Engineer: The target is a bacterial heavy-metal-associated domain-containing protein, with this sequence: MKKNLLILILFFSSVFSQDSNLEVEKDQLVVEVSGMVCAMCAFGIQEGLSELSFLNEKAYKDDGINIDLDTQMIYIPIDLSKKIDEWEAIQIINDAGYDTVAIYTNFDGNKIEKKTIPKLVG

The starting binder is a nanobody, numbered sequentially like the target: QVQLVESGGGLVQPGGSLRLSCAASGFTFTKAWFNWYRQVPGQGLEWVTSIGRRGKTLYADSVKGRFTVSRDNPKSTVSLQMNSLKPEDTGVYYCMAATFGRGFIEHWGQGTQVTVSS

Folding the sequences together gives this model.
């Protein structure tokens, strides 16, 4: 399967930015994607992400997974008591046919961390 | 073999109701989310509604408030209750099952005809 192909992925430890208007809560994993242009597309991604091992089940039940089609951002409610495996989310989004551009976290509550996801060549 | 069989279509007058059913077999029903599409005369294939594995629903604006999708996991069936039917709802209705975990896979039924006419 293509998804088991190990390719050197360079995660840039990006500079934390206070210049963006992006808000990230401590209990959120925010994923920037590309190519997500319709509500039906978002529904499929939400279905995949609802099975994340670290999903905050109560927050998901109450508010779902928020997707902003204009900014191409997915706001995933996470359970901080569990291991947060960002690759699990990336795999689901890629399997739905969309590229992952970046991941944003704020685990300390005071600083948004951005991880840029390199696009695989070829 | 994966199979989706739609049923419940027919001829109905404007303002009437129909209930479509989609019987699924040959795959793990609870791992799939389901979609209804319709082929309307003179138009392409049109998405109508989706229902998720946990029961979350989404409707096209043209059917919202009139159509209700549901799923019965023990019976491996999906239903589409169609109320206040209009002539523009006429078409062939298809059930589609989608899954993750082995790449994105779509399975389509053969369709059932719905005709709304005086």
């Amino acid at each position: 399967m293509k998804k088991n192909l190990l390719i050197l992925i360079l995660f840039f430890s990006s500079v934390f930015s206070q210049d963006s208007n992006l808000e990230v809560e401590k209990d959120q994993l925010v994923v920037e994607v590309s190519g997500m242009v319709c509500a039906m597309c978002a529904f499929g991604i939400q279905e995949g992400l609802s099975e994340l091992s670290f999903l905050n089940e109560k927050a998901y039940k109450d508010d779902g997974i928020n997707i902003d089609l204009d900014t191409q951002m997915i706001y995933i409610p996470i359970d901080l008591s569990k291991k947060i495996d960002e690759w699990e989310a990336i795999q689901i989004i890629n399997d739905a046919g969309y590229d992952t551009v970046a991941i944003y976290t704020n685990f300390d509550g005071n600083k948004i961390e951005k991880k840029t996801i390199p696009k695989l060549v070829g | 073999q994966v199979q989706l069989v739609e049923s419940g279509g027919g001829l109905v007058q404007p303002g009437g109701s129909l209930r479509l059913s989609c019987a699924a077999s040959g795959f793990t029903f609870t791992k799939a989310w389901f979609n209804w599409y319709r082929q309307v005369p003179g138009q392409g294939l049109e998405w109508v509604t989706s229902i998720g594995r946990r029961g979350k629903t989404l409707y096209a604006d043209s059917v919202k408030g009139r159509f209700t999708v549901s799923r019965d996991n023990p019976k491996s069936t999906v239903s589409l209750q169609m109320n206040s039917l209009k002539p523009e709802d006429t078409g062939v209705y298809y059930c589609m099952a989608a899954t993750f975990g082995r790449g994105f896979i779509e399975h389509w039924g053969q369709g059932t005809q719905v005709t709304v006419s005086s």

Analyst: Every structure and effect on binding here comes from a prediction model, not a laboratory test.

Engineer: Explain what p.Lys56Arg + p.Phe100Tyr does to the nanobody's binding.

Analyst: It enhances predicted binding. In CDR2, Lys56 hydrogen-bonds to target Gln46, whereas arginine lies against target Phe43. In CDR3, Phe100 touches target Gly44, Gly48, Asp95 and Ala96, while tyrosine keeps only Gly48. Arginine's flat, charged tip suits an aromatic ring, but the contacts don't clearly explain the gain, and neither edit can take sole credit. Both carry forward into the running best.

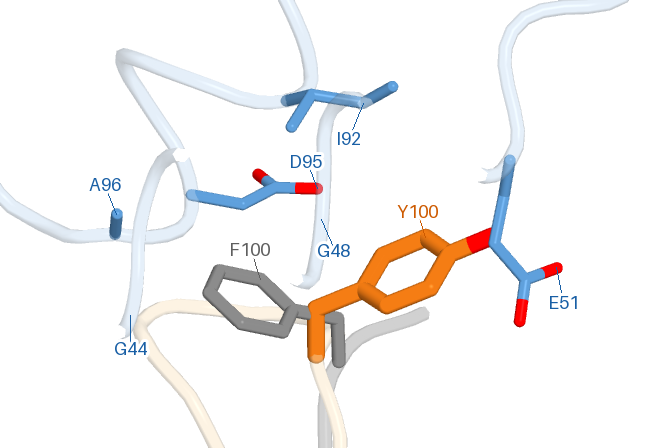
The edit p.Phe100Tyr near target Gly48, Asp95 and Ala96, with the old side chain gray, the new one orange and target residues blue. These views use one predicted model apiece and draw its polar contacts as dashes; some don't hold up in repeat predictions, and the text doesn't count them.

Engineer: Assuming the p.Arg56Leu + p.Gly103Arg variant were built, would it beat the running best?

Analyst: Probably not; it is predicted to fall far short. The running best has Arg56 on target Phe43 and a backbone hydrogen bond from CDR3's Gly103 to target Asp95. The variant can't be placed reliably on the target, so its contacts are unknown, and either edit could be responsible.

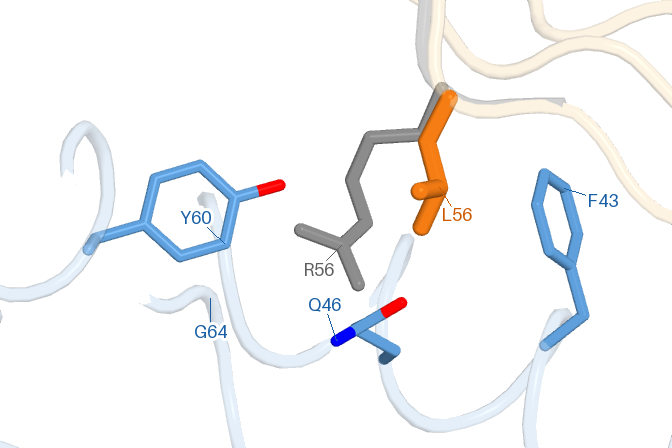
The edit p.Arg56Leu with target Phe43, Gln46 and Tyr60.

Engineer: Determine whether binding rises after p.Thr99Arg.

Analyst: No, predicted binding stays flat. Neither threonine nor arginine at this CDR3 position makes lasting contact with the target, so the added charge apparently finds no partner. Thr99 stays.

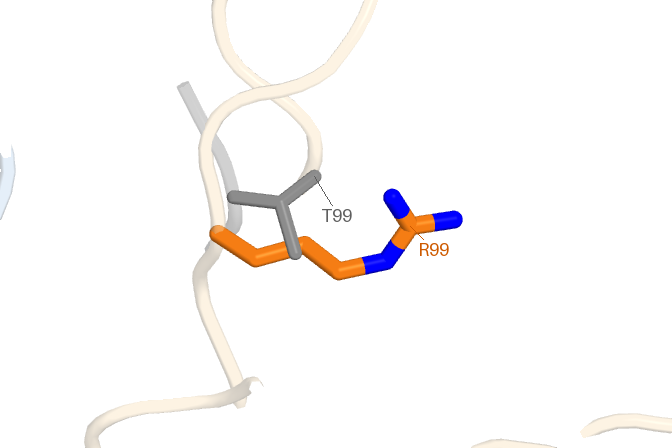
The edit p.Thr99Arg, with no target residue close enough to draw.

Engineer: Does the nanobody bind the target better with p.Gly103His + p.Phe104Met?

Analyst: No, it is expected to bind about the same. His103 only grazes target Asp95, and the backbone hydrogen bond to that residue passes to Met104. Phe104's packing against target Gly44 and Ala96 goes, while the binder's Tyr100 gains contact with Asp95. CDR3 seems to trade contacts evenly, and neither edit is kept.

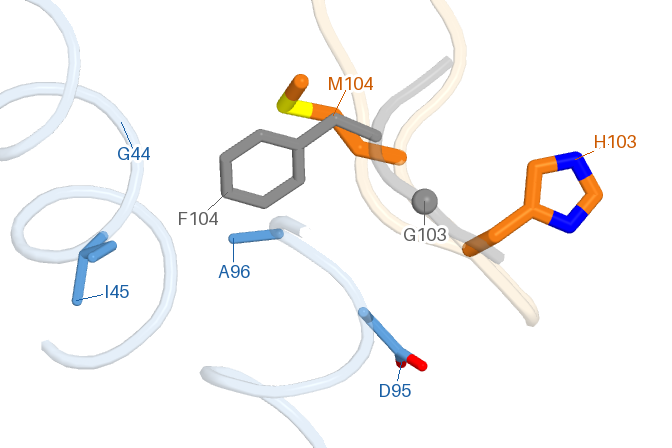
The edits p.Gly103His + p.Phe104Met with target Gly44, Asp95 and Ala96.

Engineer: Statement: p.Phe104Arg would impair recognition of the target. True?

Analyst: Not true; modelled recognition stays steady. Arginine gives up the ring's contacts with target Gly44 and Ala96 and merely brushes Asp95, forming no salt bridge. The binder's Tyr100 again settles against Asp95, which may compensate. Phe104 stays, though its ring looks dispensable.

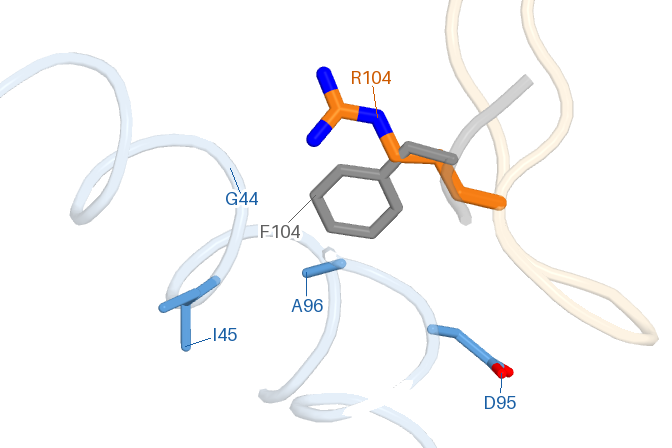
The edit p.Phe104Arg with target Gly44, Asp95 and Ala96.

Engineer: Explain what p.Arg56Thr does to binding.

Analyst: It impairs predicted binding, so Arg56 stays. Arginine rests on target Phe43, while the threonine variant has no dependable bound arrangement. A short, branched side chain probably can't cover that ring as a long one does.

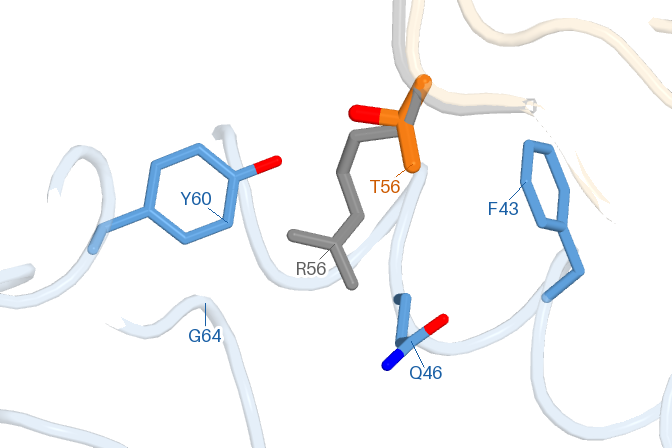
The edit p.Arg56Thr with target Phe43, Gln46 and Tyr60.

Engineer: If p.Gly103Ala were built, would it beat the running best?

Analyst: Probably not; they are predicted to be even. Glycine's backbone hydrogen bond to target Asp95 disappears, and alanine makes no consistent contact in its place. That bond therefore seems to contribute little. With nothing gained, Gly103 remains.

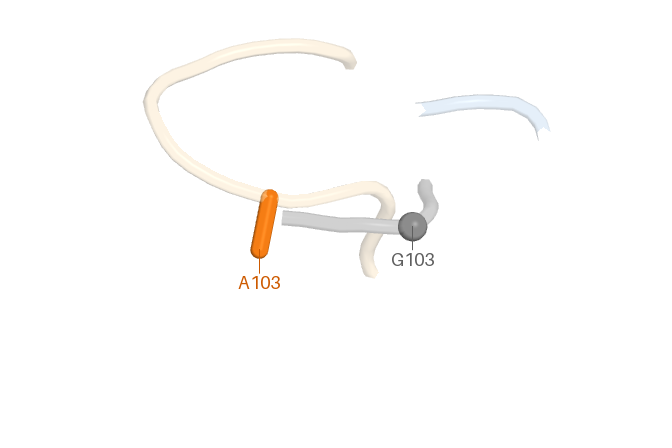
The edit p.Gly103Ala, with the old binder laid onto the new pose and no target residue near enough to draw.

Engineer: Determine whether binding rises after p.Arg56His + p.Tyr100His.

Analyst: No, computed binding falls. His56 still touches target Phe43, as arginine does. His100 exchanges tyrosine's contact with target Gly48 for contact with Ala96 and a hydrogen bond to the Gly44 backbone. The smaller, polar rings may cover these surfaces less well, but the contacts don't show which edit costs more. Both are dropped.

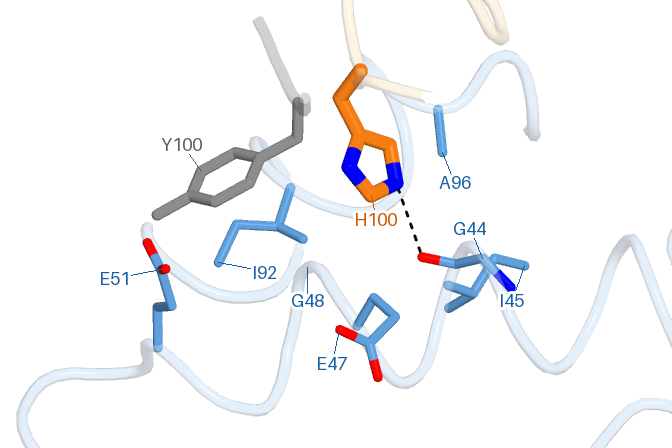
The edit p.Tyr100His with target Gly44, Gly48 and Ala96.

Engineer: Does the nanobody bind better with p.Ile51Val?

Analyst: No, about the same in the prediction. Isoleucine and valine both only skim target Phe43 from this CDR2 position, so trimming a methyl group probably changes little at the interface. Ile51 is retained.

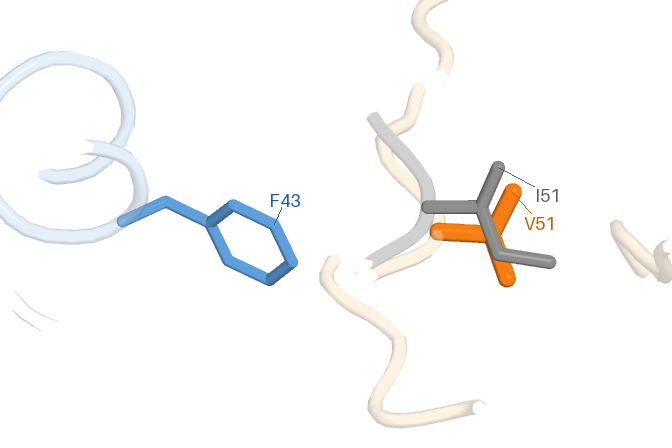
The edit p.Ile51Val with target Phe43.

Engineer: Statement: p.Gly52Val + p.Gly101Asn would impair recognition. True?

Analyst: True, predicted recognition is severely impaired, and both glycines stay. Gly52 in CDR2 lightly touches target Phe43 and Glu47, and Gly101 in CDR3 grazes target Asp95. The variant finds no convincing placement. Glycine allows close approaches and unusual backbone angles, so either replacement might crowd the target or distort a loop.

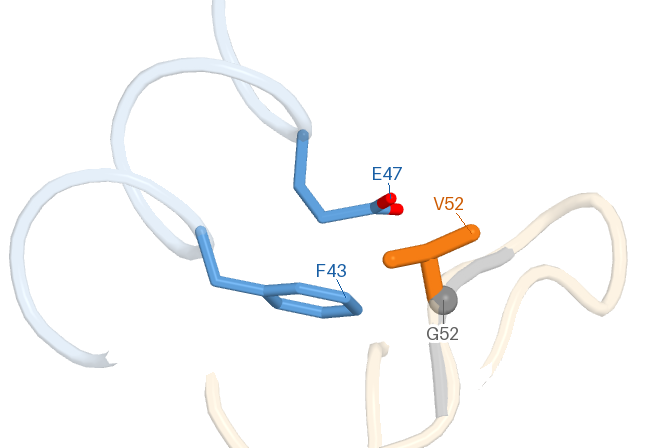
The edit p.Gly52Val with target Phe43 and Glu47, the variant laid onto the earlier design's pose.

Engineer: Explain what p.Arg54Pro + p.Tyr100Phe does to binding.

Analyst: It greatly impairs modelled binding, leaving the complex uncertain, and is not kept. Arg54 in CDR2 forms a salt bridge with target Glu57, lies against Tyr60 and hydrogen-bonds to the backbone of target Ser50. Proline has no charge or donor and restricts the loop. Tyr100 touches target Gly48, but the starting design docks with phenylalanine there, so proline is the likelier cause.

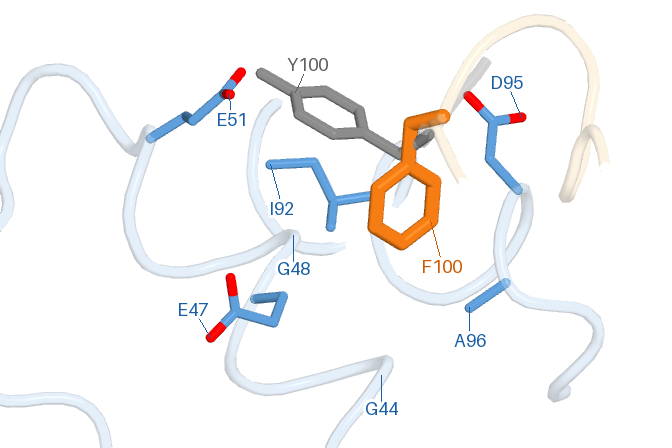
The edit p.Tyr100Phe with target Gly48, Asp95 and Ala96.

Engineer: Supposing p.Arg53Asp were made, would it outdo the running best?

Analyst: Probably not; its predicted binding falls short. Arg53 in CDR2 forms a salt bridge with target Glu51 and hydrogen-bonds to target Ser50, while its backbone bonds to Glu47. Aspartate keeps only the backbone bond and puts a negative charge beside both glutamates. Repulsion replacing attraction probably explains the loss, and Arg53 stays.

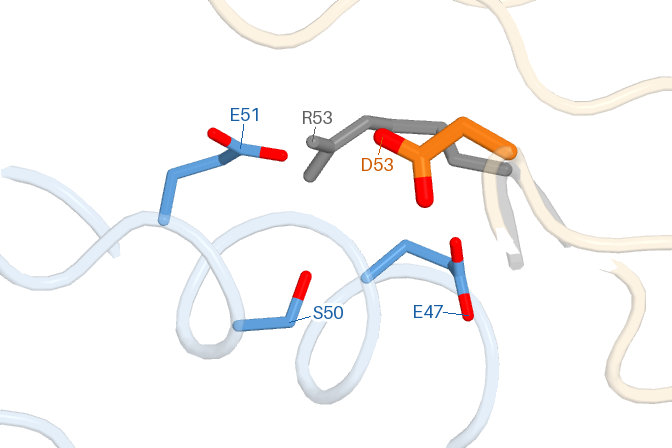
The edit p.Arg53Asp with target Glu47, Ser50 and Glu51.

Engineer: Determine whether binding rises after p.Gly52Asn.

Analyst: No, it falls sharply in the prediction, with no trustworthy docking. This edit stands alone, so the loss traces to position 52. Glycine's faint contact with target Phe43 and Glu47 may mean there is no room for a side chain, or the loop may need its flexibility. Both readings also fit the valine variant. Gly52 stays.

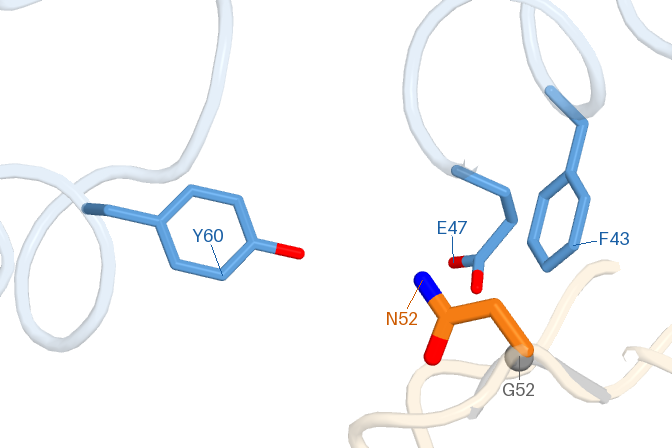
The edit p.Gly52Asn with target Phe43, Glu47 and Tyr60, the variant laid onto the earlier design's pose.

Engineer: Does the nanobody bind better with p.Ser50Arg + p.Arg54Ile?

Analyst: No, it is expected to bind far worse, and no clear binding mode emerges. The binder's small Ser50, in CDR2, sits against target Phe43, where arginine may not fit. Isoleucine at 54 can't reproduce the salt bridge to target Glu57 or the hydrogen bond to the target's backbone. Either could account for the drop, and neither carries forward.

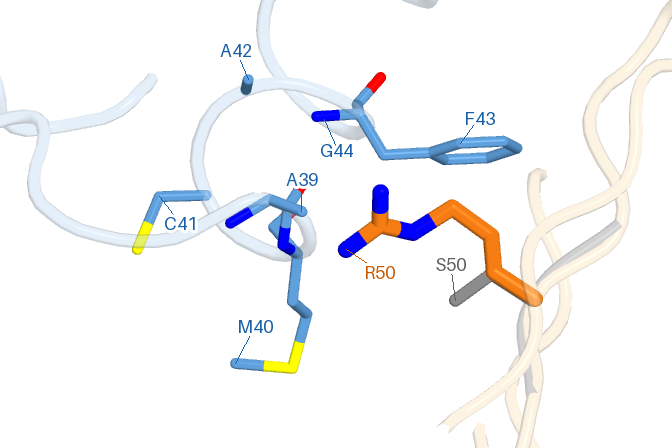
The edit p.Ser50Arg with target Ala39, Met40 and Phe43, the variant laid onto the earlier design's pose.

Engineer: Statement: p.Arg56Glu + p.Phe104Trp would impair recognition. True?

Analyst: True, computed recognition suffers badly, and the variant is set aside without a reliable placement. Glutamate replaces the arginine on target Phe43, bringing negative charge toward an acidic helix. Tryptophan adds bulk where Phe104 meets target Gly44 and Ala96. Position 104 tolerates methionine and arginine, which points toward the glutamate, though tryptophan could be too large.

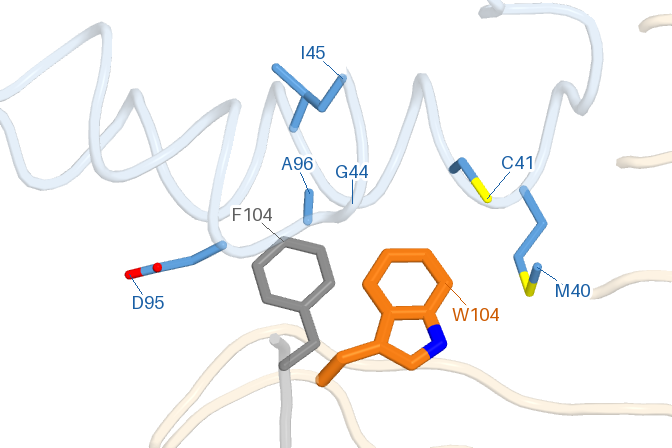
The edit p.Phe104Trp with target Gly44, Asp95 and Ala96.

Engineer: Explain what p.Gly52Lys + p.Arg53Ser does to binding.

Analyst: It heavily impairs predicted binding, and the new contacts can't be established. Serine removes the charge that pairs with target Glu51, while lysine puts a long side chain where glycine lies close to target Phe43 and Glu47. Since asparagine at 52 is damaging by itself, the lysine might be enough to explain this. Both edits are discarded.

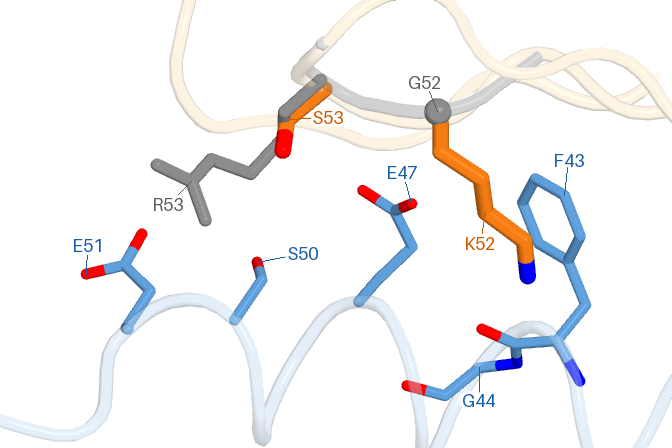
The edits p.Gly52Lys + p.Arg53Ser with target Phe43, Glu47 and Glu51, the variant laid onto the earlier design's pose.

Engineer: Assuming p.Arg56Phe + p.Gly101His were built, would it beat the running best?

Analyst: Probably not; the prediction has them even, so neither edit is adopted. Phe56 keeps the contact with target Phe43, suggesting a broad ring can stand in for arginine. His101 loses glycine's slight touch on target Asp95. Elsewhere, the binder's Tyr100 and Phe104 gain contact with Asp95, Phe104 also reaches target Gly48, and Trp33 in CDR1 leaves target Gly44.

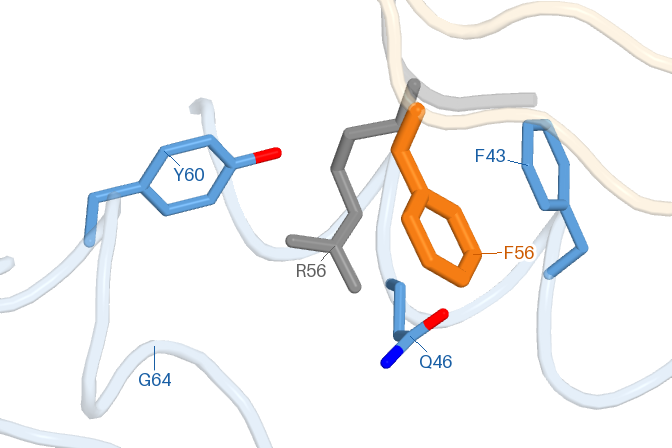
The edit p.Arg56Phe with target Phe43, Gln46 and Tyr60.

Engineer: Determine whether binding rises after p.Arg53Glu + p.Gly103Val.

Analyst: No, modelled binding falls, and the running best stands. Glu53 keeps the backbone bond to target Glu47 but loses the links to target Ser50 and Glu51, and faces like charges on both glutamates. Val103 loses the backbone bond to target Asp95. Alanine loses that bond without apparent cost, so repulsion at 53 is the likelier explanation, as with aspartate.

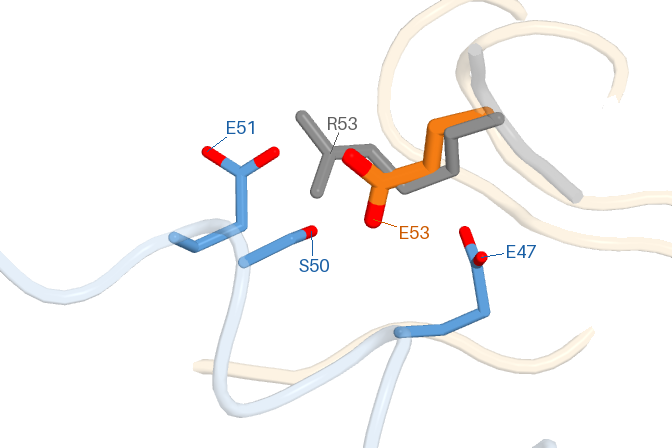
The edit p.Arg53Glu with target Glu47, Ser50 and Glu51.

Engineer: Does the nanobody bind better with p.Arg53Lys?

Analyst: Yes, it is predicted to bind far better. Lysine preserves the salt bridge to target Glu51 and the hydrogen bonds to target Ser50 and Glu47. Its packing shifts from Glu51 to Glu47, and it adds a hydrogen bond to Glu47's backbone. In CDR3, Tyr100 gains target Asp95, and Phe104 gains target Gly48 and Ile92. The charge is unchanged, so lysine's slimmer tip may let the whole binder seat more closely. This becomes the running best.

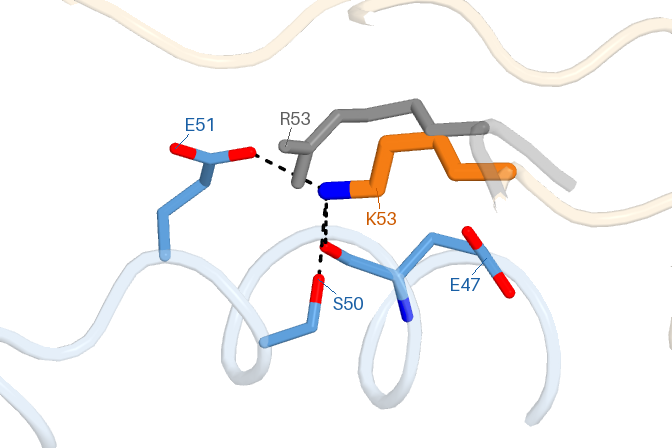
The edit p.Arg53Lys with target Glu47, Ser50 and Glu51.

Engineer: Which design is best overall?

Analyst: The one carrying p.Arg53Lys + p.Lys56Arg + p.Phe100Tyr. Its predicted binding is far better than the starting design's, though the modelled interface is only moderately confident.

Its sequence is: QVQLVESGGGLVQPGGSLRLSCAASGFTFTKAWFNWYRQVPGQGLEWVTSIGKRGRTLYADSVKGRFTVSRDNPKSTVSLQMNSLKPEDTGVYYCMAATYGRGFIEHWGQGTQVTVSS

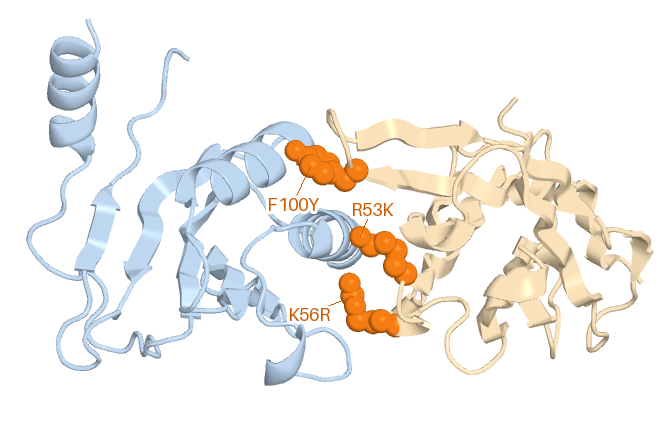
The whole final complex, with the target pale blue, the binder pale orange and side chains that differ from the start as orange spheres.

Engineer: What does this target want from a binder?

Analyst: The predictions favor positive charge in CDR2, facing the target's glutamates. Lysine is the best residue tried at 53, pairing with target Glu51. Arg54 pairs with target Glu57, though it is never edited alone. Position 56 seems to want a long or broad side chain against target Phe43, and in the final design Arg56 also hydrogen-bonds to target Gln46 and forms a salt bridge with Glu47.

The binder's Trp33, Ser50 and Leu58 also surround Phe43, while framework Tyr37 and Trp47 cover target Met40. Of these, only Ser50 is varied, and not alone, so their importance is inferred from contacts. In CDR3, Tyr100 and Phe104 cover target Gly48, Ile92 and Asp95, with Tyr100 hydrogen-bonding to Asp95. Much of that loop looks forgiving, since several edits at 99, 101, 103 and 104 leave predicted binding level.

Above all, the predictions favor keeping glycine at 52 and avoiding acidic residues at 53 and threonine at 56. On the weaker evidence of paired edits, they also discourage glutamate at 56, bulk at the binder's position 50 and giving up Arg54.